# Reshaping a nanobody against a bacterial dehydratase

The starting design is a 119-residue nanobody that sits against a helical face of a putative pterin-4-alpha-carbinolamine dehydratase from Actinomycetota.

Target: MRRGWRTRGTRSDYLSDALAVLGGWTQDGVQLKRVLLCDDSQHADLTERIKVAADTLHVRPQINRTDGHTQILLGTPDGDPITDGDVTLAARIEDAYRTVVGPH

Starting nanobody: QVKLEESGGGLVQAGRSLRLSCAASEHNLDDLSMGWFRQAPGKERESVAVIRWYSGRTSYADSVKGRFTISRDNAKKTLYLQMNSLKPEDTAVYYCAALSVPPGFTLSWGQGTQVTVSS

This is the structural model for those sequences.
């Protein structure tokens, strides 16, 4: 059972496919990673928007600032399966990024 | 639910080109991400190319960069995949997919179109 749960079932395949259609999200070990180009002011705005969405979804993203980029990790380091909440937050992060950084 | 209708697949010689089309039935496409996936016999399904409809921002799998181009026609609500310099390794069923987002998400799939690249 425990080793078998890492074999993709119908729901896990659906979530992985949804993330692939979003684009830009990559596997980093057992977590999902997104790296977004933005300046310090945009990072602060983006971080606030992500935290609000995450609180609503009961998801715990890791948000880090690196030189010129915001790095976001989703999922637990323990290797728990990706959830509907993780994918929903990923989609909301993409919308937030468009709002903060997009063409006006 | 977005309904997706693919066309343009077929048998083609290596080195030639094909253009796939995917007609979308959605009234407002601005909040969609759309893309092409493929699945070869005995392999996992993989993402080929994706596009955010509103911005036109694109992303490609490394294996197709420089050879394939994803594009859209807003007036026809149609997604395209131009596949140049085709290789036998590109042989697969190609699927159109659309993700509508906030407040939740919904993933929709086309029925798939076969692309076969012969030597």
């Amino acid at each position: 059972m425990r080793r078998g749960w890492r074999t993709r079932g119908t729901r896990s395949d659906y979530l992985s496919d949804a993330l692939a259609v979003l684009g830009g999200w990559t596997q980093d070990g057992v977590q999902l990673k997104r790296v977004l180009l933005c300046d310090d002011s945009q990072h602060a705005d983006l971080t606030e928007r992500i935290k609000v969405a995450a609180d609503t979804l009961h998801v715990r993203p890791q948000i880090n600032r690196t030189d010129g980029h915001t790095q976001i990790l989703l999922g637990t380091p323990d290797g728990d399966p990706i959830t509907d909440g993780d994918v929903t937050l990923a989609a909301r992060i993409e919308d937030a990024y468009r709002t903060v950084v997009g063409p006006h | 639910q977005v309904k997706l209708e693919e066309s343009g697949g077929g048998l083609v010689q290596a080195g030639r080109s094909l253009r796939l089309s995917c007609a979308a039935s959605e009234h407002n496409l601005d909040d969609l991400s759309m893309g092409w996936f493929r699945q070869a016999p005995g392999k996992e399904r993989e993402s080929v190319a994706v596009i955010r409809w509103y911005s036109g921002r694109t992303s490609y799998a490394d294996s197709v960069k420089g050879r394939f181009t994803i594009s859209r026609d807003n007036a026809k609500k149609t997604l395209y995949l131009q596949m140049n310099s085709l290789k036998p390794e590109d042989t697969a069923v190609y699927y159109c997919a659309a993700l509508s987002v906030p407040p939740g998400f919904t993933l929709s799939w086309g029925q798939g179109t076969q692309v076969t690249v012969s030597s």

The binder's CDR3 loop lays Leu99, Phe105 and Leu107 across a largely hydrophobic target patch that includes Tyr14, Ala18, Val21 and Val87. In the framework, Phe37 meets target Ala20 and Val21, while Arg45 and Trp109 engage target Asp17. CDR2 reaches target Arg98.

Numbering runs sequentially along each chain, without an antibody scheme. All structures and binding effects here are model predictions, so experiments could show something different.

## 1. R52A+W53R+R57S+P102S

Binder Arg52 grazes target Leu22 and Pro102 rests on target Asp95, while Trp53 and Arg57 make no lasting contact. With these mutations, predicted binding improves, and the design becomes the parent sequence, the base for further mutations. Arg53 forms a salt bridge with target Asp95, a plausible source of the gain, though no mutation is tested alone.

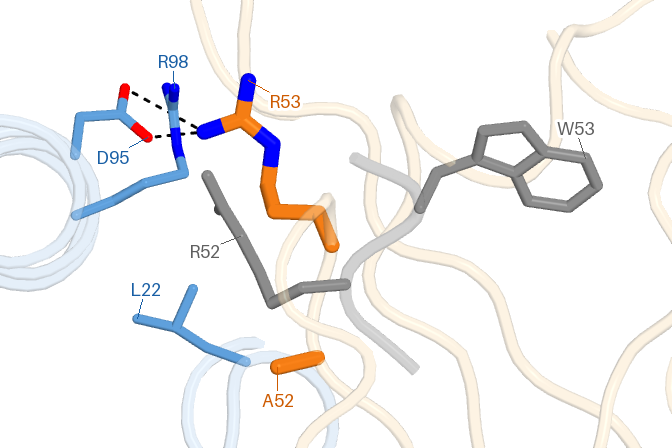
R52A and W53R near target Leu22, Asp95 and Arg98, with old side chains gray, new ones orange and target residues blue. Only one of the repeated predictions is pictured each time, with dashes for its possible hydrogen bonds; the description keeps to bonds found in a majority of the models.

## 2. S33R+M34W+V50Y+Y54D

Binder Ser33 contacts target Val21, Met34 and Val50 brush it, and Tyr54 leans on target Arg98. This design is predicted to come out far behind the parent sequence. Asp54 loses the Arg98 contact, while Arg33 pairs with target Asp95. That may add little, since binder Arg53 already serves this carboxylate.

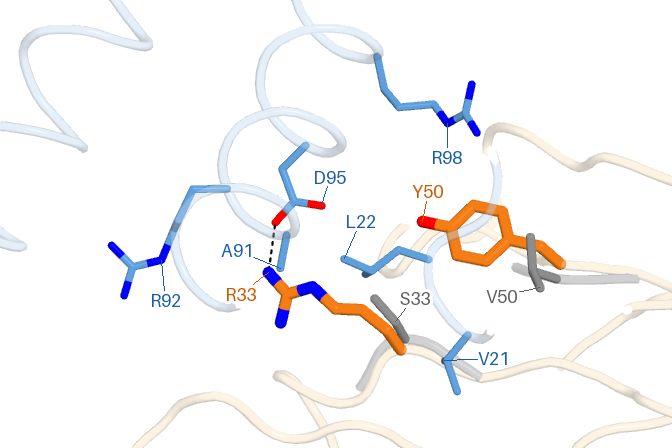
S33R and V50Y near target Val21, Leu22 and Asp95, with the old binder overlaid on the new pose.

## 3. R53Y+Y54E+A97F+T106L

Binder Arg53 and Tyr54 hold target Asp95 and Arg98, while Ala97 and Thr106 skim target Val21 and Tyr14. The variant is modelled as a much weaker binder, with no reliable placement. Removing the salt bridge's positive partner probably contributes.

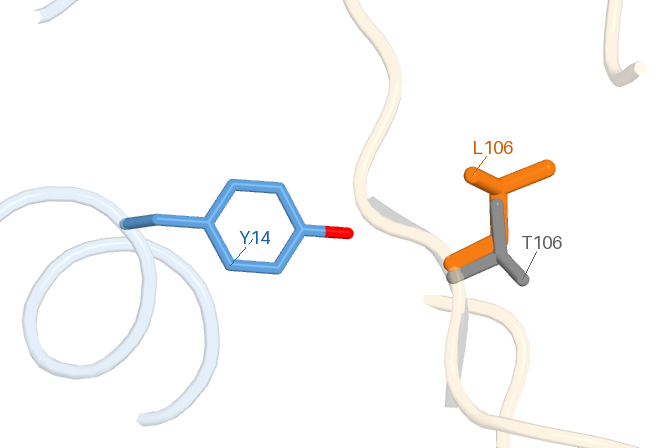
T106L beside target Tyr14, overlaid on the parent's pose.

## 4. G35D+Y54D+L99I+F105I

Binder Leu99 and Phe105 cover the hydrophobic patch, Gly35 grazes target Val21, and Tyr54 meets target Arg98. The predicted effect is a sharp drop in binding. No dependable pose emerges, but aspartate at position 35 could put a poorly solvated charge beside a nonpolar surface.

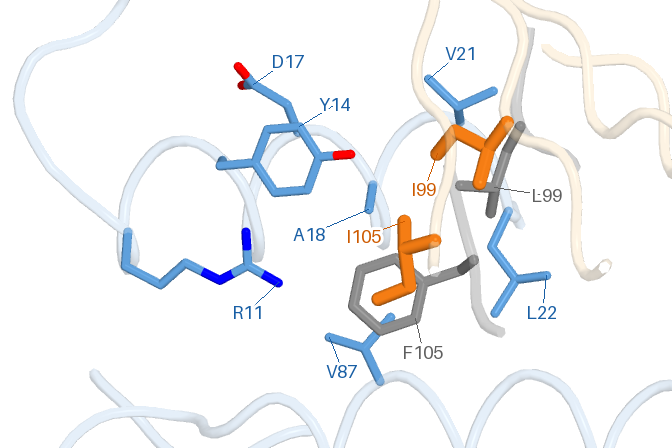
F105I and L99I near target Tyr14, Ala18 and Val21, overlaid on the parent's pose.

## 5. V50Y+R53L+L99I

Binder Val50 lies close to target Val21, Arg53 pairs with target Asp95, and Leu99 covers target Ala18, Val21 and Leu22. If these mutations go in, binding is expected to weaken greatly. The binder's placement is uncertain, though leucine's inability to keep the salt bridge is one likely cost.

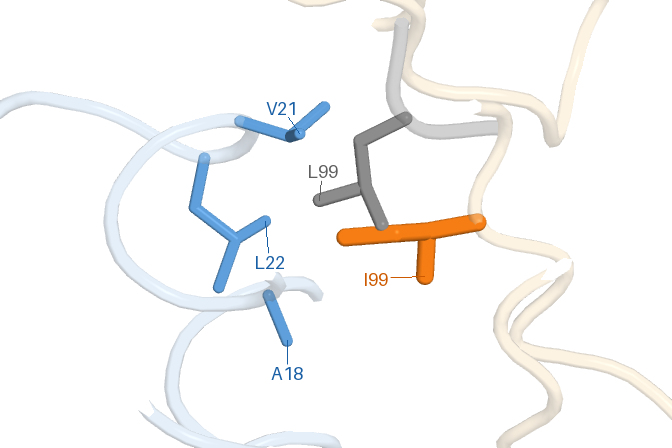
L99I beside target Ala18, Val21 and Leu22.

## 6. V50H+L99K+F105A+L107P

Binder Val50 borders the patch that Leu99, Phe105 and Leu107 cover, and Leu107 makes a backbone hydrogen bond to target Tyr14. The prediction puts this design far behind the parent sequence, without a settled pose. Adding a charge, removing a ring and constraining the backbone probably dismantle CDR3's hydrophobic face.

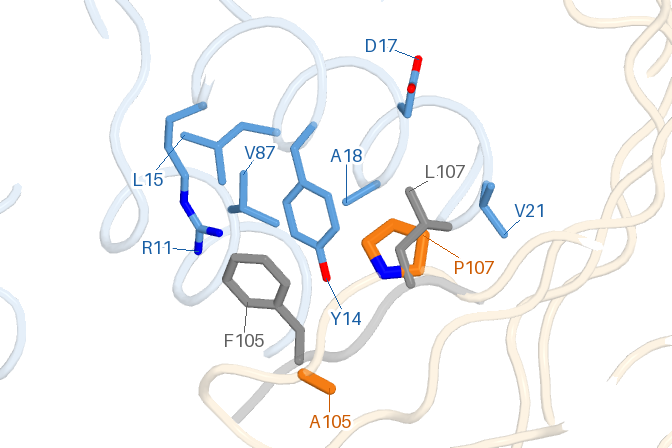
F105A and L107P near target Tyr14, Ala18 and Val87, overlaid on the parent's pose.

## 7. S33N+Y54L+F105L+T106S

Binder Ser33 touches target Val21, Tyr54 meets target Arg98, and Thr106 skims target Tyr14. Binder Phe105 spans target Tyr14, Leu15, Ala18, Asp84 and Val87. This variant is a stronger predicted binder and becomes the parent sequence.

Asn33 now meets target Leu22, and Leu105 keeps only target Asp84 and Val87. Leu54 lets go of target Arg98, but binder Ser55 settles against it and Ser57 hydrogen-bonds to it. A better-seated CDR2 may explain the combined gain.

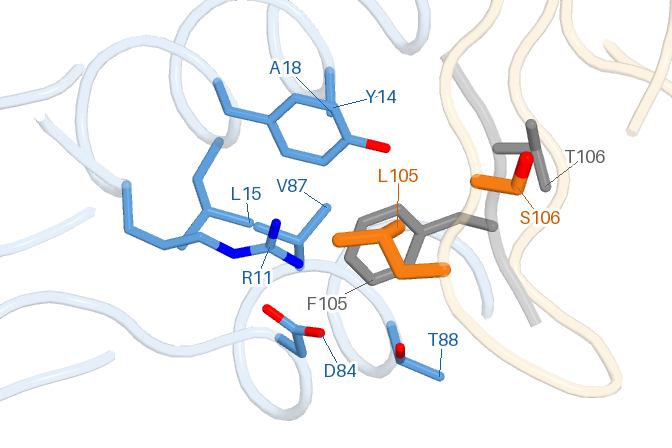
F105L and T106S near target Tyr14, Asp84 and Val87.

## 8. V50P+A97F+L105H+L107P

Binder Val50 and Ala97 sit by target Val21, Leu105 touches target Asp84 and Val87, and Leu107 holds target Tyr14. These mutations greatly reduce computed binding. Phe97 presses into the patch, the binder shifts, and its serines lose target Arg98. Pro107 lacks a backbone NH, which probably explains why the hydrogen bond to Tyr14 also disappears.

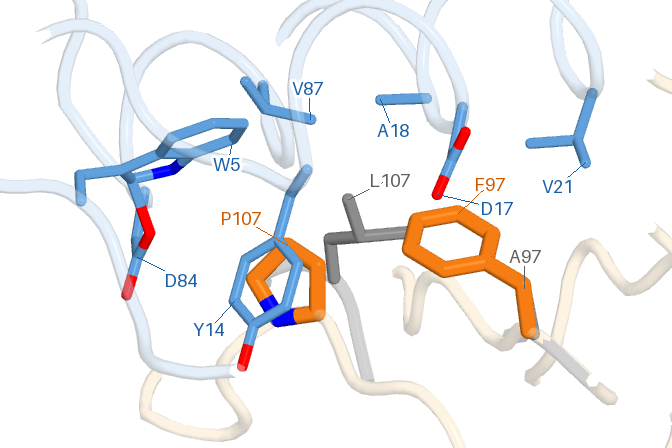
L107P and A97F near target Tyr14, Asp17 and Val21, with the old binder overlaid on the new pose.

## 9. N33F+G35L+L105Y+L107N

Binder Asn33 contacts target Leu22, Gly35 brushes target Val21, and both leucines lie on the patch. With these changes, predicted binding weakens severely, and no clear pose remains. Bulk at positions 33 and 35 may crowd the target helix, while asparagine is a poor substitute for leucine's nonpolar surface.

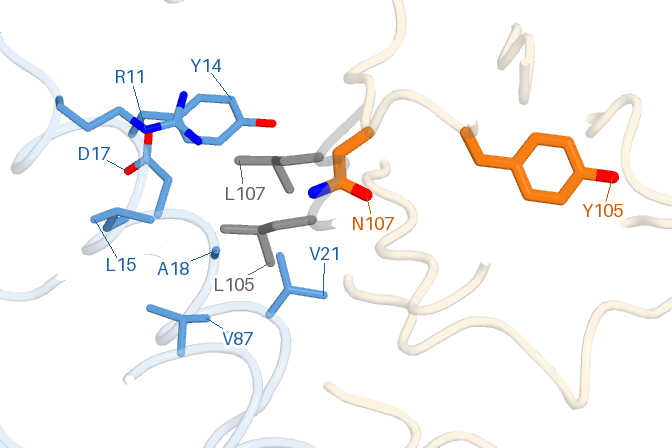
L107N and L105Y near target Tyr14, Ala18 and Val87, overlaid on the parent's pose.

## 10. N33I+A97S+L105K+L107V

Binder Asn33 meets target Leu22, Ala97 grazes target Val21, and Leu105 and Leu107 rest on target Val87 and Tyr14. This design is expected to trail the parent sequence by a wide margin. Its pose is unresolved, but lysine's charge may be costly beside Val87, even with target Asp84 nearby.

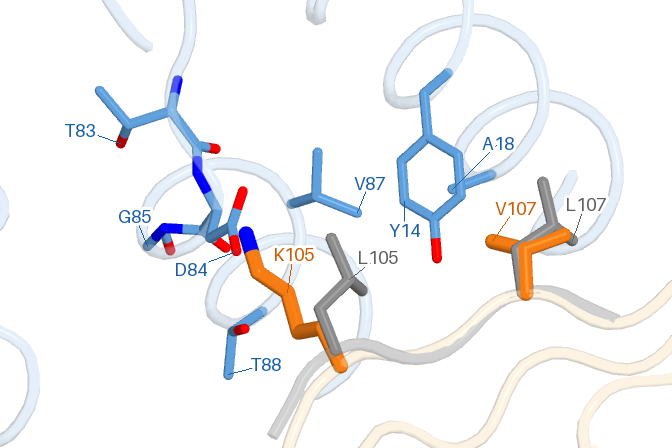
L107V and L105K near target Tyr14, Asp84 and Val87, overlaid on the parent's pose.

## 11. N33R+G35N+S106N+L107I

Binder Asn33 and Gly35 face target Leu22 and Val21, while Ser106 skims target Tyr14 and Leu107 holds it. The variant is a far weaker binder in the model. Ile107 preserves leucine's contacts and Arg33 reaches target Asp95, but binder Val50 loses Val21 and Ser57 loses its hydrogen bond to target Arg98. The larger CDR1 residues may push their neighbors away.

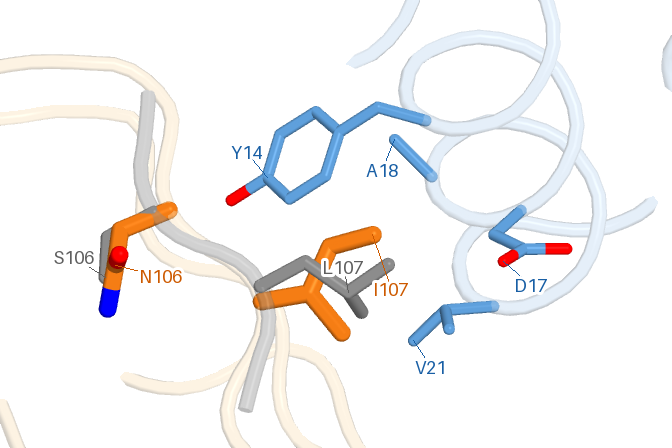
L107I and S106N near target Tyr14, Asp17 and Ala18.

## 12. N33S+S57R+S102P+S106T

Binder Asn33 touches target Leu22, Ser57 bonds to target Arg98, Ser106 grazes target Tyr14, and Ser102 has no stable partner. Restoring the starting residues here cuts predicted binding sharply. Arg57 gives up the hydrogen bond and approaches target Arg34, suggesting charge repulsion, and several CDR3 contacts slip.

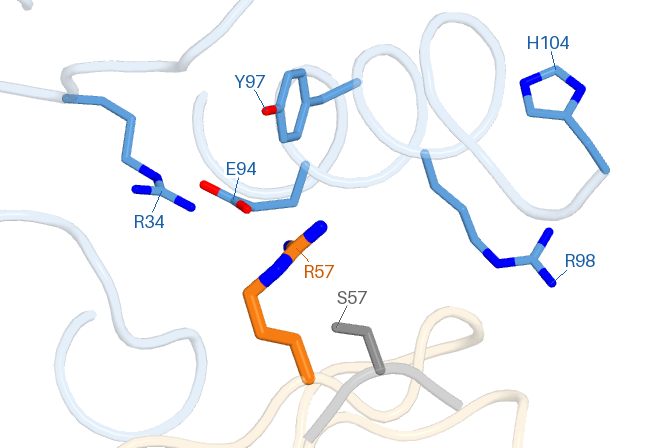
S57R near target Arg34, Glu94 and Arg98.

## 13. N33Y+S100F+L105F

Binder Asn33 rests on target Leu22 and Leu105 on target Asp84 and Val87, while Ser100 makes no lasting contact. If these aromatics are introduced, binding is predicted to weaken greatly. Tyr33 hydrogen-bonds to target Ala91 and Asp95, Phe105 spreads over the patch, and Phe100 finds no partner. These contacts do not explain the loss.

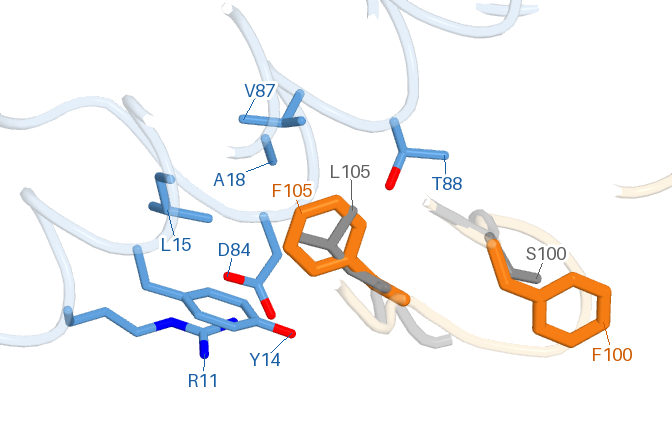
L105F and S100F with target Tyr14, Leu15, Ala18 and Val87.

## 14. L54Y+V101T+S106T

Binder Leu54 has no regular partner, Val101 touches target Thr88 and Ala91, and Ser106 brushes target Tyr14. This design is predicted to come out ahead and becomes the parent sequence. Thr101 keeps the Thr88 contact, and Tyr54 now lies against target Asp95, which remains salt-bridged to binder Arg53. The ring's added contact may help, though its effect cannot be separated from the others.

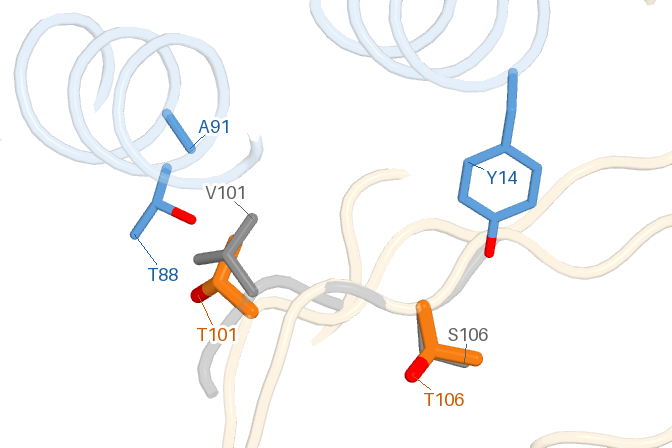
V101T and S106T near target Tyr14, Thr88 and Ala91.

## 15. M34E+R53V+S57Q+L105K

Binder Arg53, Ser57 and Leu105 engage target Asp95, Arg98 and Val87 respectively, and Met34 grazes target Val21. The variant is a much weaker predicted binder. It shifts on the target, and none of the new residues holds a contact, probably because polar and hydrophobic anchors vanish together.

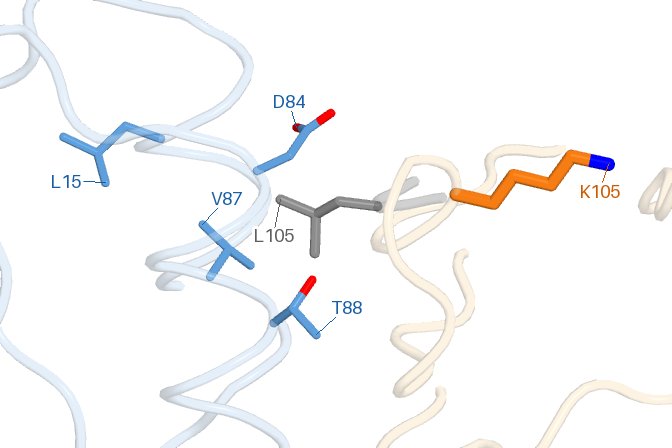
L105K near target Asp84, Val87 and Thr88.

## 16. S55G+S57D+L105E+L107Y

Both binder serines contact target Arg98, and both leucines cover the patch. The computed effect is a steep fall in binding, with no trustworthy pose. Glu105 would plausibly be repelled by target Asp84 while offering little to target Val87.

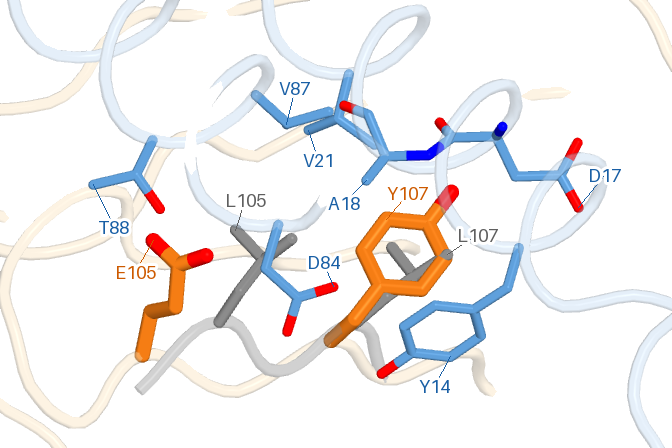
L107Y and L105E near target Tyr14, Asp84 and Val87, overlaid on the parent's pose.

## 17. N33Y+A52R+L99I+S102G

Binder Asn33 and Leu99 share target Leu22, while Ala52 and Ser102 lack steady partners. With these mutations, modelled binding weakens greatly. Ile99 keeps leucine's contacts, Tyr33 bonds to target Asp95, and Arg52 pairs with target Glu94 but nears target Arg34. The pose moves, pulling binder Tyr54 off Asp95 and Ser55 off target Arg98, so bulk and repulsion may outweigh the new bonds.

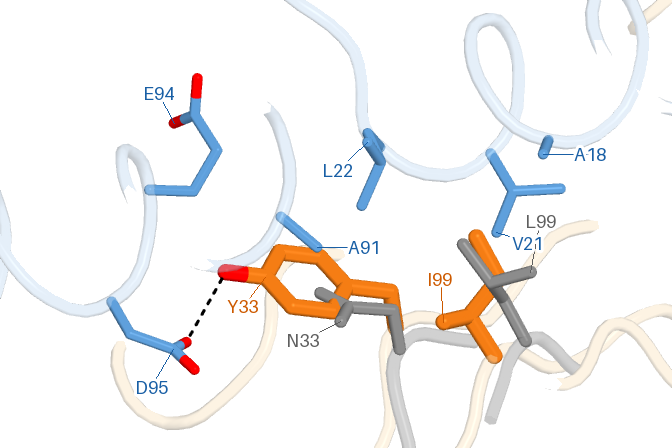
L99I and N33Y near target Val21, Leu22, Glu94 and Asp95.

## 18. Y54G+S57R+L105Y+T106E

Binder Tyr54, Ser57 and Leu105 contact target Asp95, Arg98 and Val87 respectively, and Thr106 skims target Tyr14. This design is expected to land well behind the parent sequence. Tyr105 hydrogen-bonds to target Arg11 and Asp84, but Gly54 leaves Asp95, and Arg57 trades Arg98 for a site by target Glu94 and Arg34. The damage in CDR2 probably dominates.

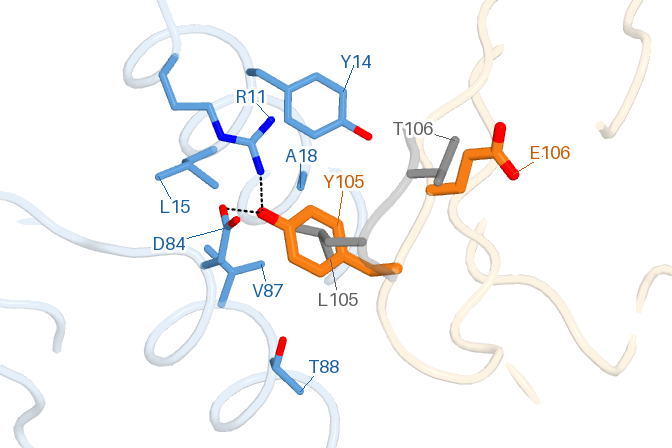
L105Y and T106E near target Arg11, Tyr14 and Asp84.

## 19. V50F+R53G+Y54R+L105Y

Binder Val50 meets target Val21, Arg53 and Tyr54 share target Asp95, and Leu105 touches target Asp84 and Val87. The variant is predicted to bind far more weakly and cannot be placed reliably. Losing the Arg53 salt bridge and crowding position 50 are both plausible causes.

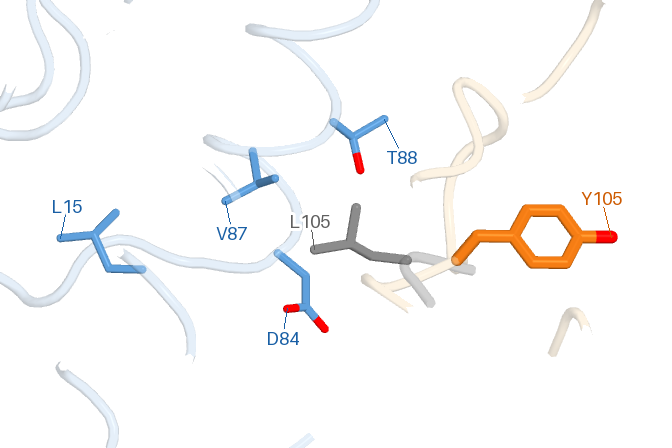
L105Y near target Leu15, Asp84 and Val87.

## What this target wants

Design 14 is the best overall, with a confidently modelled interface and far better predicted binding than the start. It carries S33N+R52A+W53R+R57S+V101T+P102S+F105L.

Final nanobody: QVKLEESGGGLVQAGRSLRLSCAASEHNLDDLNMGWFRQAPGKERESVAVIARYSGSTSYADSVKGRFTISRDNAKKTLYLQMNSLKPEDTAVYYCAALSTSPGLTLSWGQGTQVTVSS

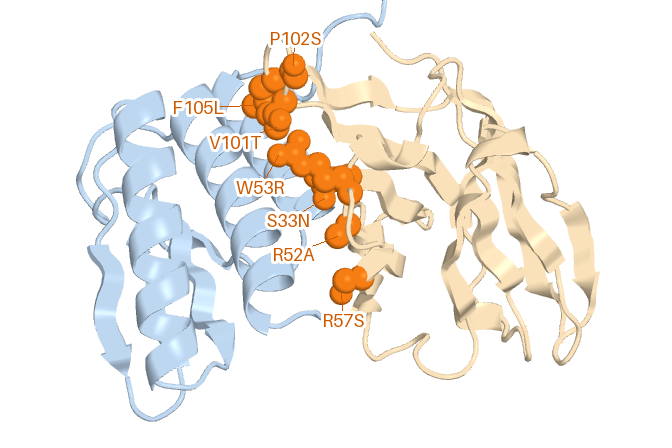
The final complex, with the target pale blue, the binder pale orange and side chains changed from the start as orange spheres.

The predictions favor a hydrophobic center with well-matched polar edges. Binder leucines 99, 105 and 107 cover the patch around target Tyr14, Ala18, Val21 and Val87, with a backbone hydrogen bond from position 107. Binder Phe37 and Val50 add nonpolar contact, Asn33 and Thr101 meet target Leu22 and Thr88, and binder Arg45 and Trp109 hold target Asp17. In CDR2, the favored arrangement is Arg53 and Tyr54 against target Asp95, with small serines at 55 and 57 against target Arg98.

The predictions disfavor designs with charge at binder position 105, bulk at 33, 35 or 50, proline at 107, arginine near target Arg34, or no arginine at 53. Because mutations always come in groups, these are trends rather than isolated effects. Extra bonds alone are a poor guide, as several designs gain them while disturbing existing contacts and are predicted to bind much worse.